Designing a minibinder against a Chryseobacterium cob(I)alamin adenosyltransferase

The target is a cob(I)alamin adenosyltransferase from Chryseobacterium, possibly a single domain of the full protein.

Target sequence: MQPENFPYKSLHDYLDIIFKDITPTEIDIIKAKKTYWRNYNTLLKKNQRIKHKEVTIPLTKEQLELLSRKIENNYSVSQYVKSVILQHINNESASLSKKQDLTGIEQQLFLVTDYLESLLYQRRFVDNTQIGKLEQHILYLQQLLETQF

The site lies on two helical stretches of the target, roughly Lys99 to Leu120 and Asn128 to Gln148, and the loop between them. It is rich in leucine and isoleucine, interspersed with charged residues such as Glu106 and Arg123. The binder has 75 residues and meets the site with two helices joined by a loop.

Starting binder sequence: SPERRPRLKQESIALIKKIYELFRRWGRARGRDPELAAELMRRVDETMEELLAANRRVKRQRAIDEAEEAAEAAQ

Predicted starting complex, target first:
Amino acid sequence: MQPENFPYKSLHDYLDIIFKDITPTEIDIIKAKKTYWRNYNTLLKKNQRIKHKEVTIPLTKEQLELLSRKIENNYSVSQYVKSVILQHINNESASLSKKQDLTGIEQQLFLVTDYLESLLYQRRFVDNTQIGKLEQHILYLQQLLETQF
Amino acid sequence: SPERRPRLKQESIALIKKIYELFRRWGRARGRDPELAAELMRRVDETMEELLAANRRVKRQRAIDEAEEAAEAAQ
Repeated sequence: MQPENFPYKSLHDYLDIIFKDITPTEIDIIKAKKTYWRNYNTLLKKNQRIKHKEVTIPLTKEQLELLSRKIENNYSVSQYVKSVILQHINNESASLSKKQDLTGIEQQLFLVTDYLESLLYQRRFVDNTQIGKLEQHILYLQQLLETQF
Repeated sequence: SPERRPRLKQESIALIKKIYELFRRWGRARGRDPELAAELMRRVDETMEELLAANRRVKRQRAIDEAEEAAEAAQ
């Protein structure tokens, strides 16, 4: 796997290009390998900085000890903290889905209410299939609620 | 408040579930037990009124939240 915009397919390809008309010494080859990997790693780090931003959170010794008591199954502190942050972000995204609430859950709630009113208007003519469809609406509402929380 | 609307929606969904259970029982009782069927439909009607009231609270809270969001955007 090569960083984006890296000009060589492989180390072997690079060495063939550099030494095309030259018989290299062992030292020449070692220097060329070092240059190849230096350029590769530099571009890889550049691409990583575009994709990710690391955050440092200072904790006191006491805070680390309390956190360590919660960690199970030999998780690292960093892995646990990241999982908690992601869990909170996912729950906050569900809470911040007010726009989706306006178009999703609330719309389905009112559509199911309209369906119920139609069943009550029919009363004795309601069949078991229509009652069964109500269960499907309820399951869908439950699914929407669970993705919001 | 963003926490009030989810709570109000859960109340409306609970009422819908209650109506479903009453309707299901009514479907089993009709044609066999006319007194039970009539009582179940009375409970459905009563619970439907509760649902309509709960839905009005959801609509009112949405209007409040939208007004608060508009006021915040104007600052």

All structures and binding outcomes here come from computation rather than measurement. Each variant makes one substitution in the incumbent, the best design so far, and is compared with it. Substitutions always refer to binder residues.

Is Ser12Val, in the first helix, expected to enhance or reduce affinity?

Result: It is expected to reduce affinity sharply, and the starting design stays. Ser12 rests against the target's Leu109, whereas the valine variant yields no reliable model of the complex. A nonpolar group might seem to suit a leucine neighbor, but valine is bulkier and branches close to the backbone, so it may not fit.

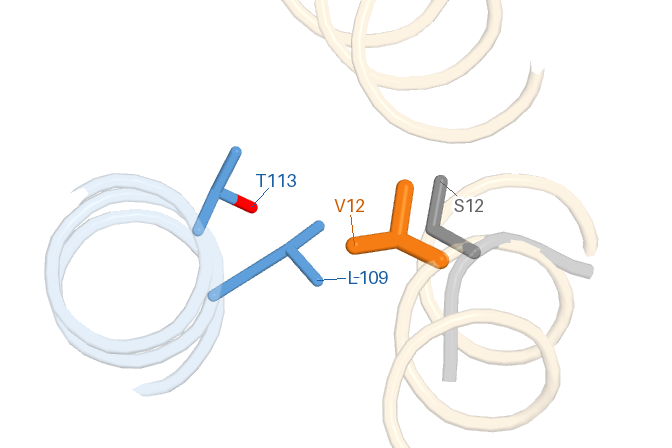
Ser12Val near the target's Leu109 and Thr113, with the old side chain in gray, the new one in orange and target residues in blue. Only one of the repeated predictions is pictured each time, with dashes for its possible hydrogen bonds; only those that persist from model to model count as bonds in the text.

How would Ile13Lys, in the first helix, change the binder's engagement with the target?

Result: It greatly weakens predicted engagement and is discarded. Ile13 lies against the target's Leu141 and Leu145, and with lysine the binder cannot be placed with confidence. The likely cause is the cost of burying a charge among leucines.

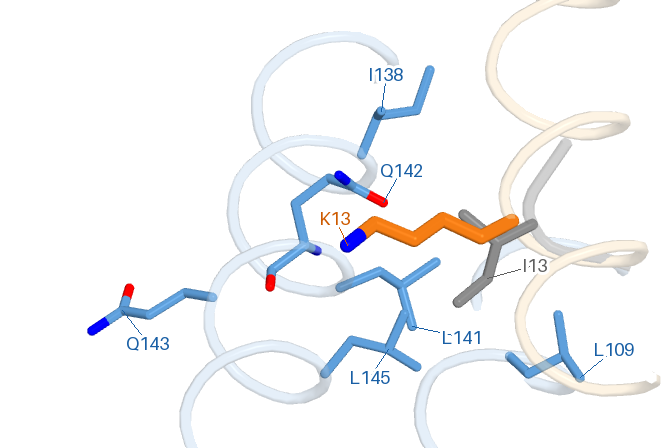
Ile13Lys among the target's Leu109, Ile138, Leu141, Gln142 and Leu145.

Is binding diminished in the Phe23Leu variant, altered farther along the first helix?

Result: No; predicted binding is enhanced, and this variant becomes the incumbent. Phe23 touches the target's Leu116, Leu119, Leu120 and Ile131, while leucine keeps only Ile131. The binder's Arg5 also loses its contact with the target's Leu102. These losses do not explain the gain, though a smaller side chain may let the helices settle more comfortably.

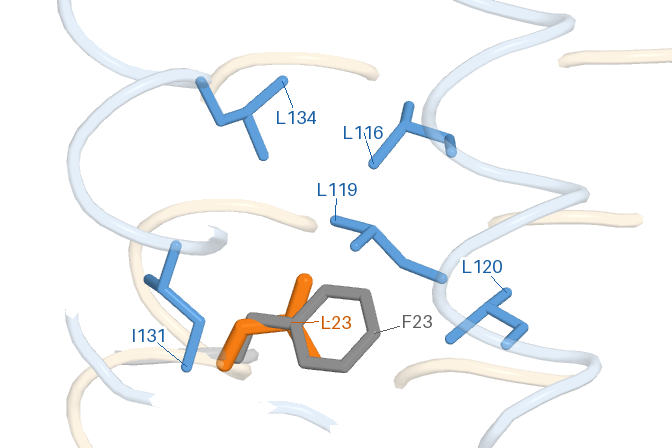
Phe23Leu with the target's Leu116, Leu119, Leu120, Ile131 and Leu134.

Is Arg5Asp, near the binder's amino terminus, expected to raise or lower affinity?

Result: It is expected to lower affinity greatly and is dropped. Arg5 forms a salt bridge with the target's Glu106, and the aspartate variant has no dependable bound arrangement. Reversing the charge presumably replaces attraction with repulsion.

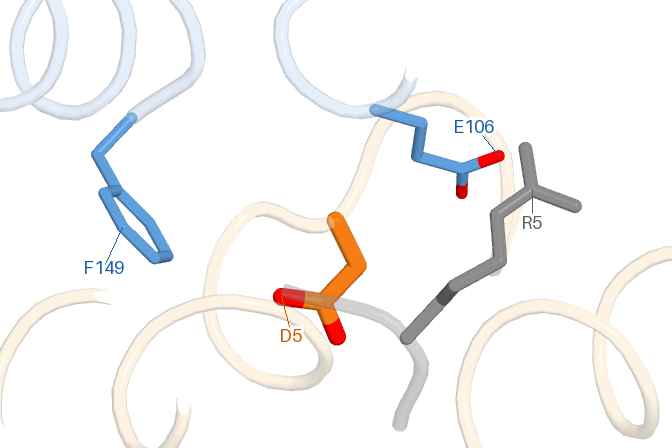
Arg5Asp beside the target's Glu106 and Phe149.

How would Met48Val, in the second helix, affect engagement?

Result: Modelled engagement is far weaker, so Met48 stays. Its long, flexible side chain lies across the target's Leu116, Glu117 and Leu120. With valine, no convincing complex emerges. Valine is probably too short to cover this surface, and it is also less suited to a helix.

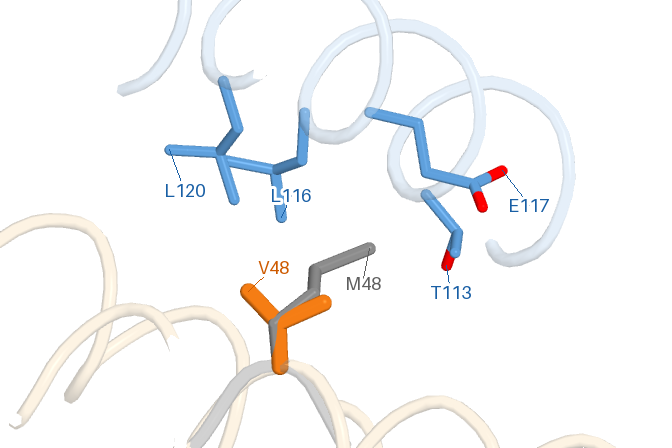
Met48Val facing the target's Thr113, Leu116, Glu117 and Leu120.

Is binding diminished by Lys9Met, in the first helix?

Result: No; it is predicted to improve, and Met9 joins Leu23 in the incumbent. Lys9 contacts the target's Ile105 and Glu106, with a salt bridge to Glu106 and a hydrogen bond to Gln148. Methionine gives up both polar bonds but keeps the packing and extends it to the target's Leu102 and Leu145. Elsewhere, the binder's Arg5 regains Leu102, and its Glu69 pairs with the target's Lys99. Nonpolar packing appears to be worth more at position 9 than the lost bonds.

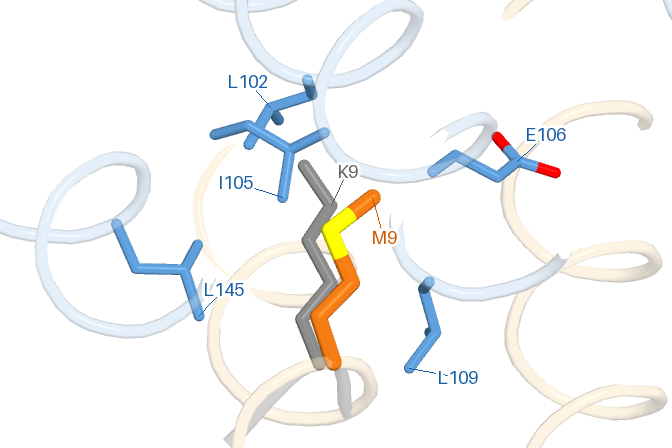
Lys9Met among the target's Leu102, Ile105, Glu106, Leu109 and Leu145.

Is Ile19Met, in the first helix, expected to enhance or reduce affinity?

Result: It is expected to do neither, and Ile19 remains. Both side chains lean on the target's Leu116, suggesting that either nonpolar shape serves.

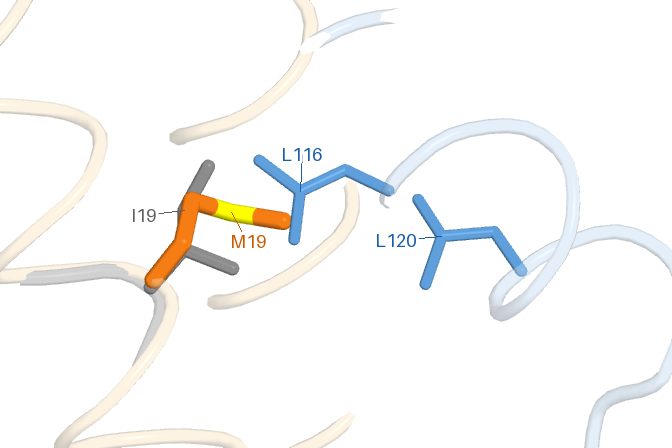
Ile19Met near the target's Leu116 and Leu120.

How would Glu69Asp, late in the second helix, change engagement?

Result: Predicted engagement is essentially unchanged, and the incumbent stands. The shorter aspartate preserves the salt bridge to the target's Lys99 and also packs against that lysine, so the exact reach of the acid seems unimportant.

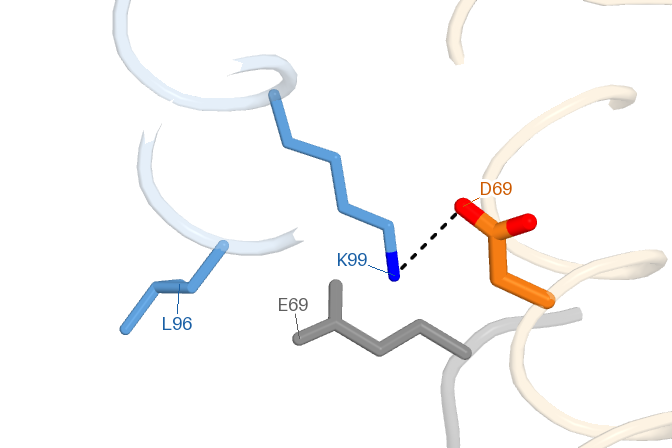
Glu69Asp with the target's Leu96 and Lys99.

Is binding diminished in the Lys59Gln variant, altered in the second helix?

Result: No, computed binding is about equal, and Lys59 stays. Lysine and glutamine both lie against the target's Phe110. The contact probably depends on the side chain's carbon stem more than on its charge.

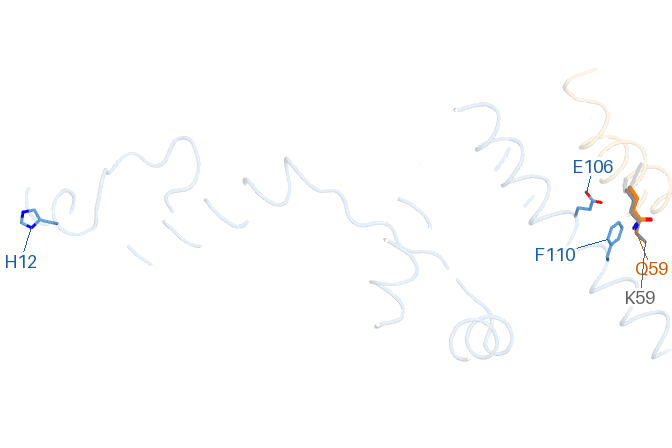
Lys59Gln with the target's His12, Glu106 and Phe110.

Is Glu69Gln expected to raise or lower affinity?

Result: Little change is expected either way, and the substitution is not kept. The salt bridge to the target's Lys99 becomes a hydrogen bond, which suggests that position 69 does not need a negative charge.

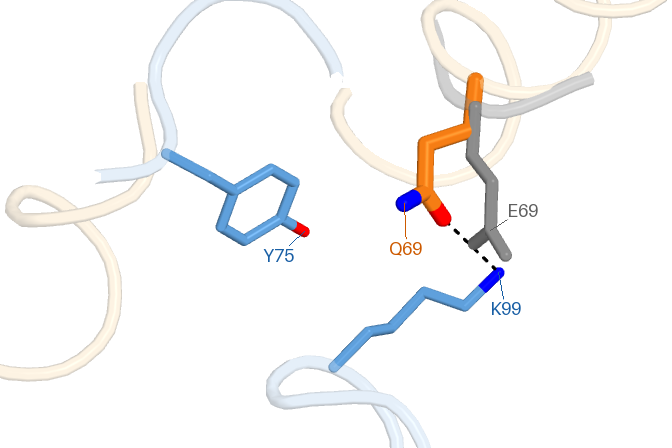
Glu69Gln with the target's Tyr75 and Lys99.

How would Pro2Val, at the start of the first helix, alter engagement?

Result: Modelled engagement stays about level, so Pro2 remains. Proline only grazes the target's Leu102, while valine rests on its Lys98. The binder's Arg24 also picks up the target's His12. These contacts seem too peripheral to matter.

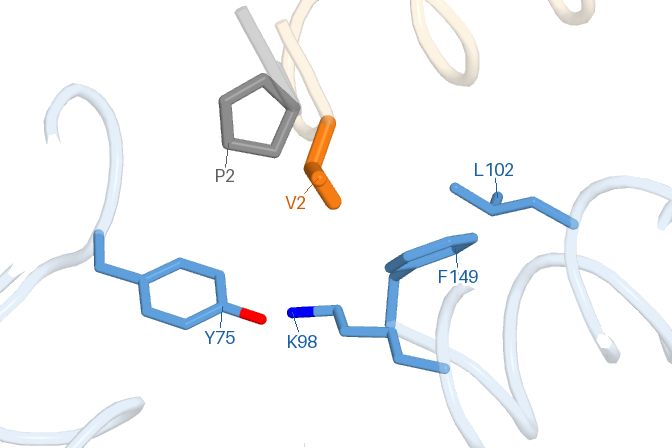
Pro2Val with the target's Tyr75, Lys98, Leu102 and Phe149.

Is binding diminished by Glu69Ile?

Result: No, predicted binding holds steady, and the incumbent is retained. Isoleucine cannot form the salt bridge but still lies against the target's Lys99. Since acidic, amide and nonpolar side chains fare alike here, the bridge probably contributes little.

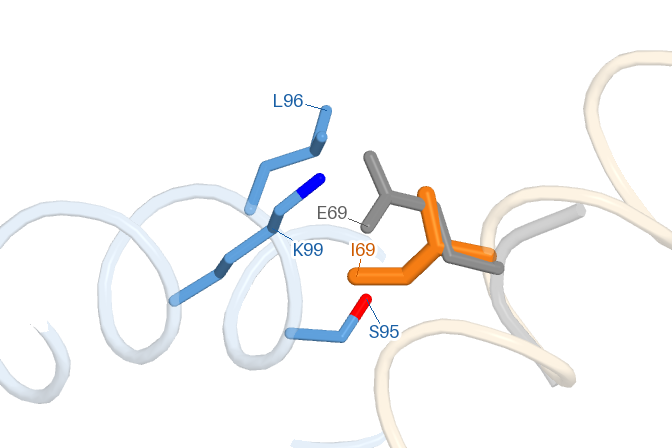
Glu69Ile with the target's Ser95, Leu96 and Lys99.

Is Ile13Leu expected to enhance or reduce affinity?

Result: It is expected to enhance affinity, and Leu13 enters the incumbent alongside Met9 and Leu23. Leucine keeps isoleucine's contacts with the target's Leu141 and Leu145 and adds Gln142. Nearby, the binder's Pro6 reaches the target's Gln148, Met9 reaches Leu109, and Lys17 hydrogen-bonds to Gln142. Leucine retains the nonpolar character that lysine lacks at its tip, and branching farther from the backbone may seat the helix better than isoleucine does.

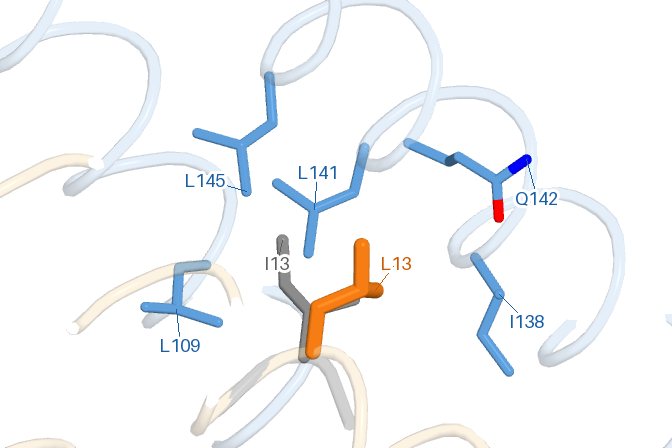
Ile13Leu among the target's Leu109, Ile138, Leu141, Gln142 and Leu145.

How would Arg24Gln, in the first helix, change engagement?

Result: It leaves predicted engagement much as it is and is set aside. Arginine only brushes the target's Ile131, and glutamine brushes both Ile131 and His12. Such glancing contacts probably add little, with or without a charge.

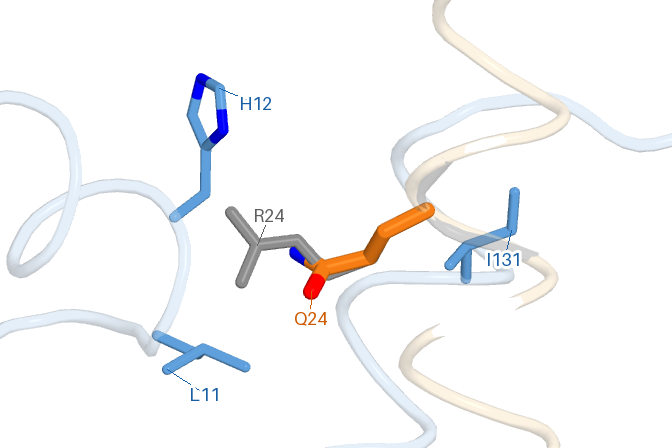
Arg24Gln with the target's Leu11, His12 and Ile131.

Is binding diminished by Arg30Lys, in the binder's loop?

Result: No, modelled binding is comparable, and Arg30 stays. Both residues hydrogen-bond to the backbone of the target's Arg124 and Val126, so either long, basic donor appears adequate. The binder's Arg24 also settles against the target's Ile131, without evident benefit.

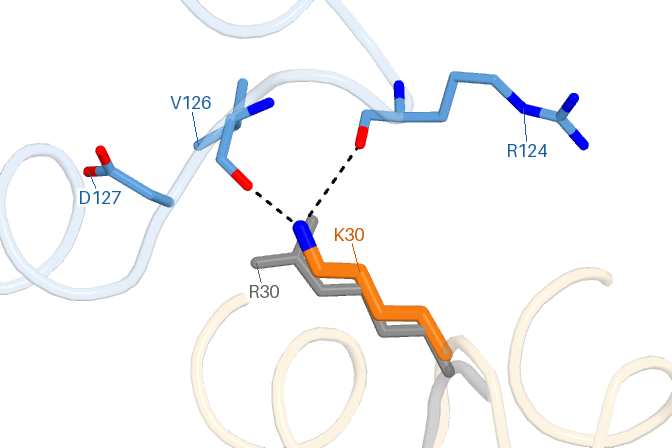
Arg30Lys beside the target's Arg124, Val126 and Asp127.

Is Val44Met, in the second helix, expected to raise or lower affinity?

Result: Neither is expected, and Val44 is retained. Each side chain contacts the target's Leu120, and methionine's extra length finds no new partner.

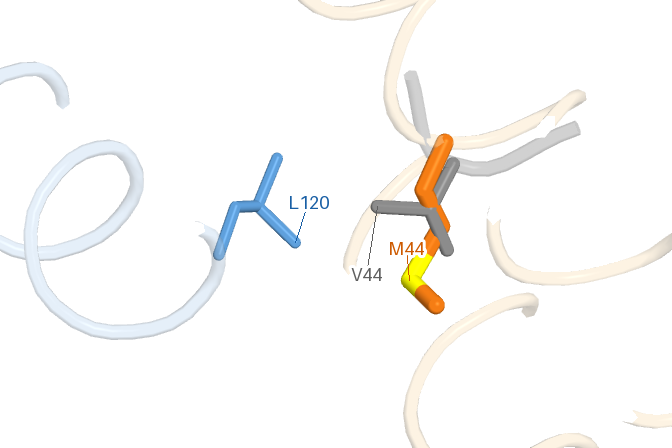
Val44Met next to the target's Leu120.

How would Ala74Pro, near the binder's carboxyl terminus, affect engagement?

Result: Computed engagement hardly moves, and Ala74 stays. Neither residue makes a lasting contact with the target. Proline disrupts helices, but this close to the chain's end there is probably little to disturb.

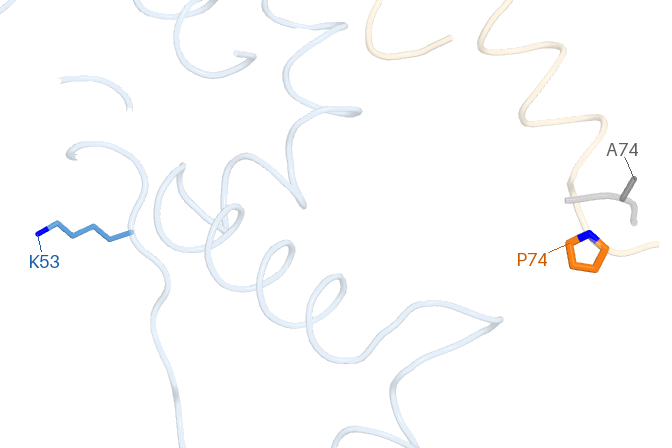
Ala74Pro shown with the target's Lys53.

Is binding diminished in the Arg24Ile variant?

Result: No, predicted binding is about the same, and the incumbent stands. Isoleucine turns arginine's faint touch on the target's Ile131 into real packing. As glutamine fares similarly, position 24 seems to have little influence even when its contact improves.

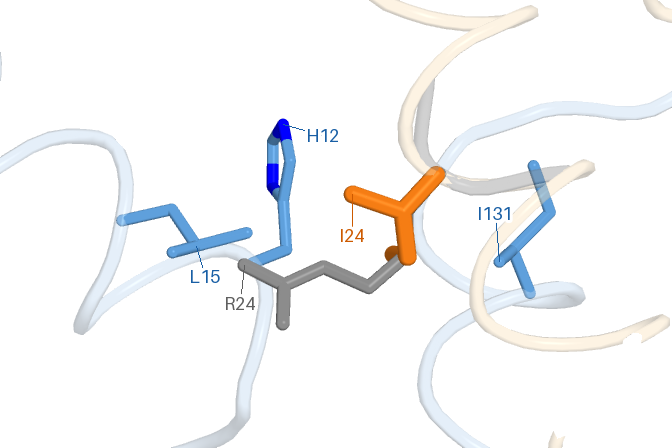
Arg24Ile with the target's His12, Leu15 and Ile131.

The best design overall carries Lys9Met, Ile13Leu and Phe23Leu, all in the first helix. It is predicted to bind far better than the starting design, and its interface is modelled with confidence.

Final binder sequence: SPERRPRLMQESLALIKKIYELLRRWGRARGRDPELAAELMRRVDETMEELLAANRRVKRQRAIDEAEEAAEAAQ

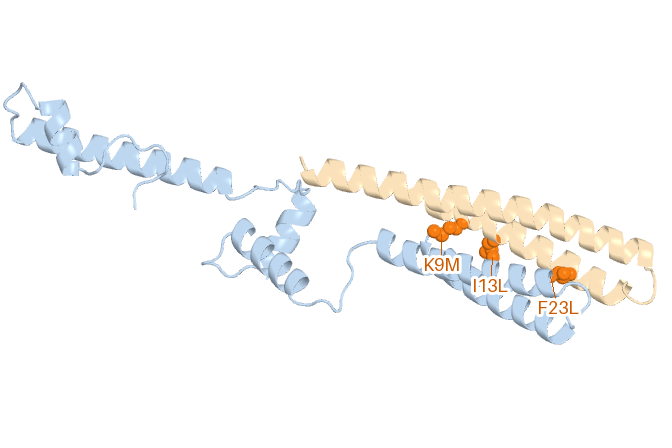
The whole final complex, with the target in pale blue, the binder in pale orange and side chains that differ from the start as orange spheres.

For this target, the predictions favor a well-fitted nonpolar face on the binder. They prefer methionine at position 9, against the target's Ile105, Leu109 and Leu145, and leucine at 13, against its Leu141 and Leu145. They also prefer leucine to phenylalanine at 23, long methionine to valine at 48, and small serine to valine at 12. Arginine at 5 suits the target's Glu106.

Other binder residues support the modelled interface but are untested. Ile16, Tyr20 and Trp26 provide packing, Tyr20 and Asn55 hydrogen-bond to the target's Glu135 and Thr113, and Asp45 and Arg62 pair with its Arg123 and Glu106. Binder positions 2, 19, 24, 30, 44, 59, 69 and 74 accept the substitutions tried with no clear predicted gain.

The predictions argue against an acid facing the target's Glu106, a charge at binder position 13, and valine at 12 or 48. They also favor judging a side chain by its fit, since an added contact or salt bridge does not always improve the design.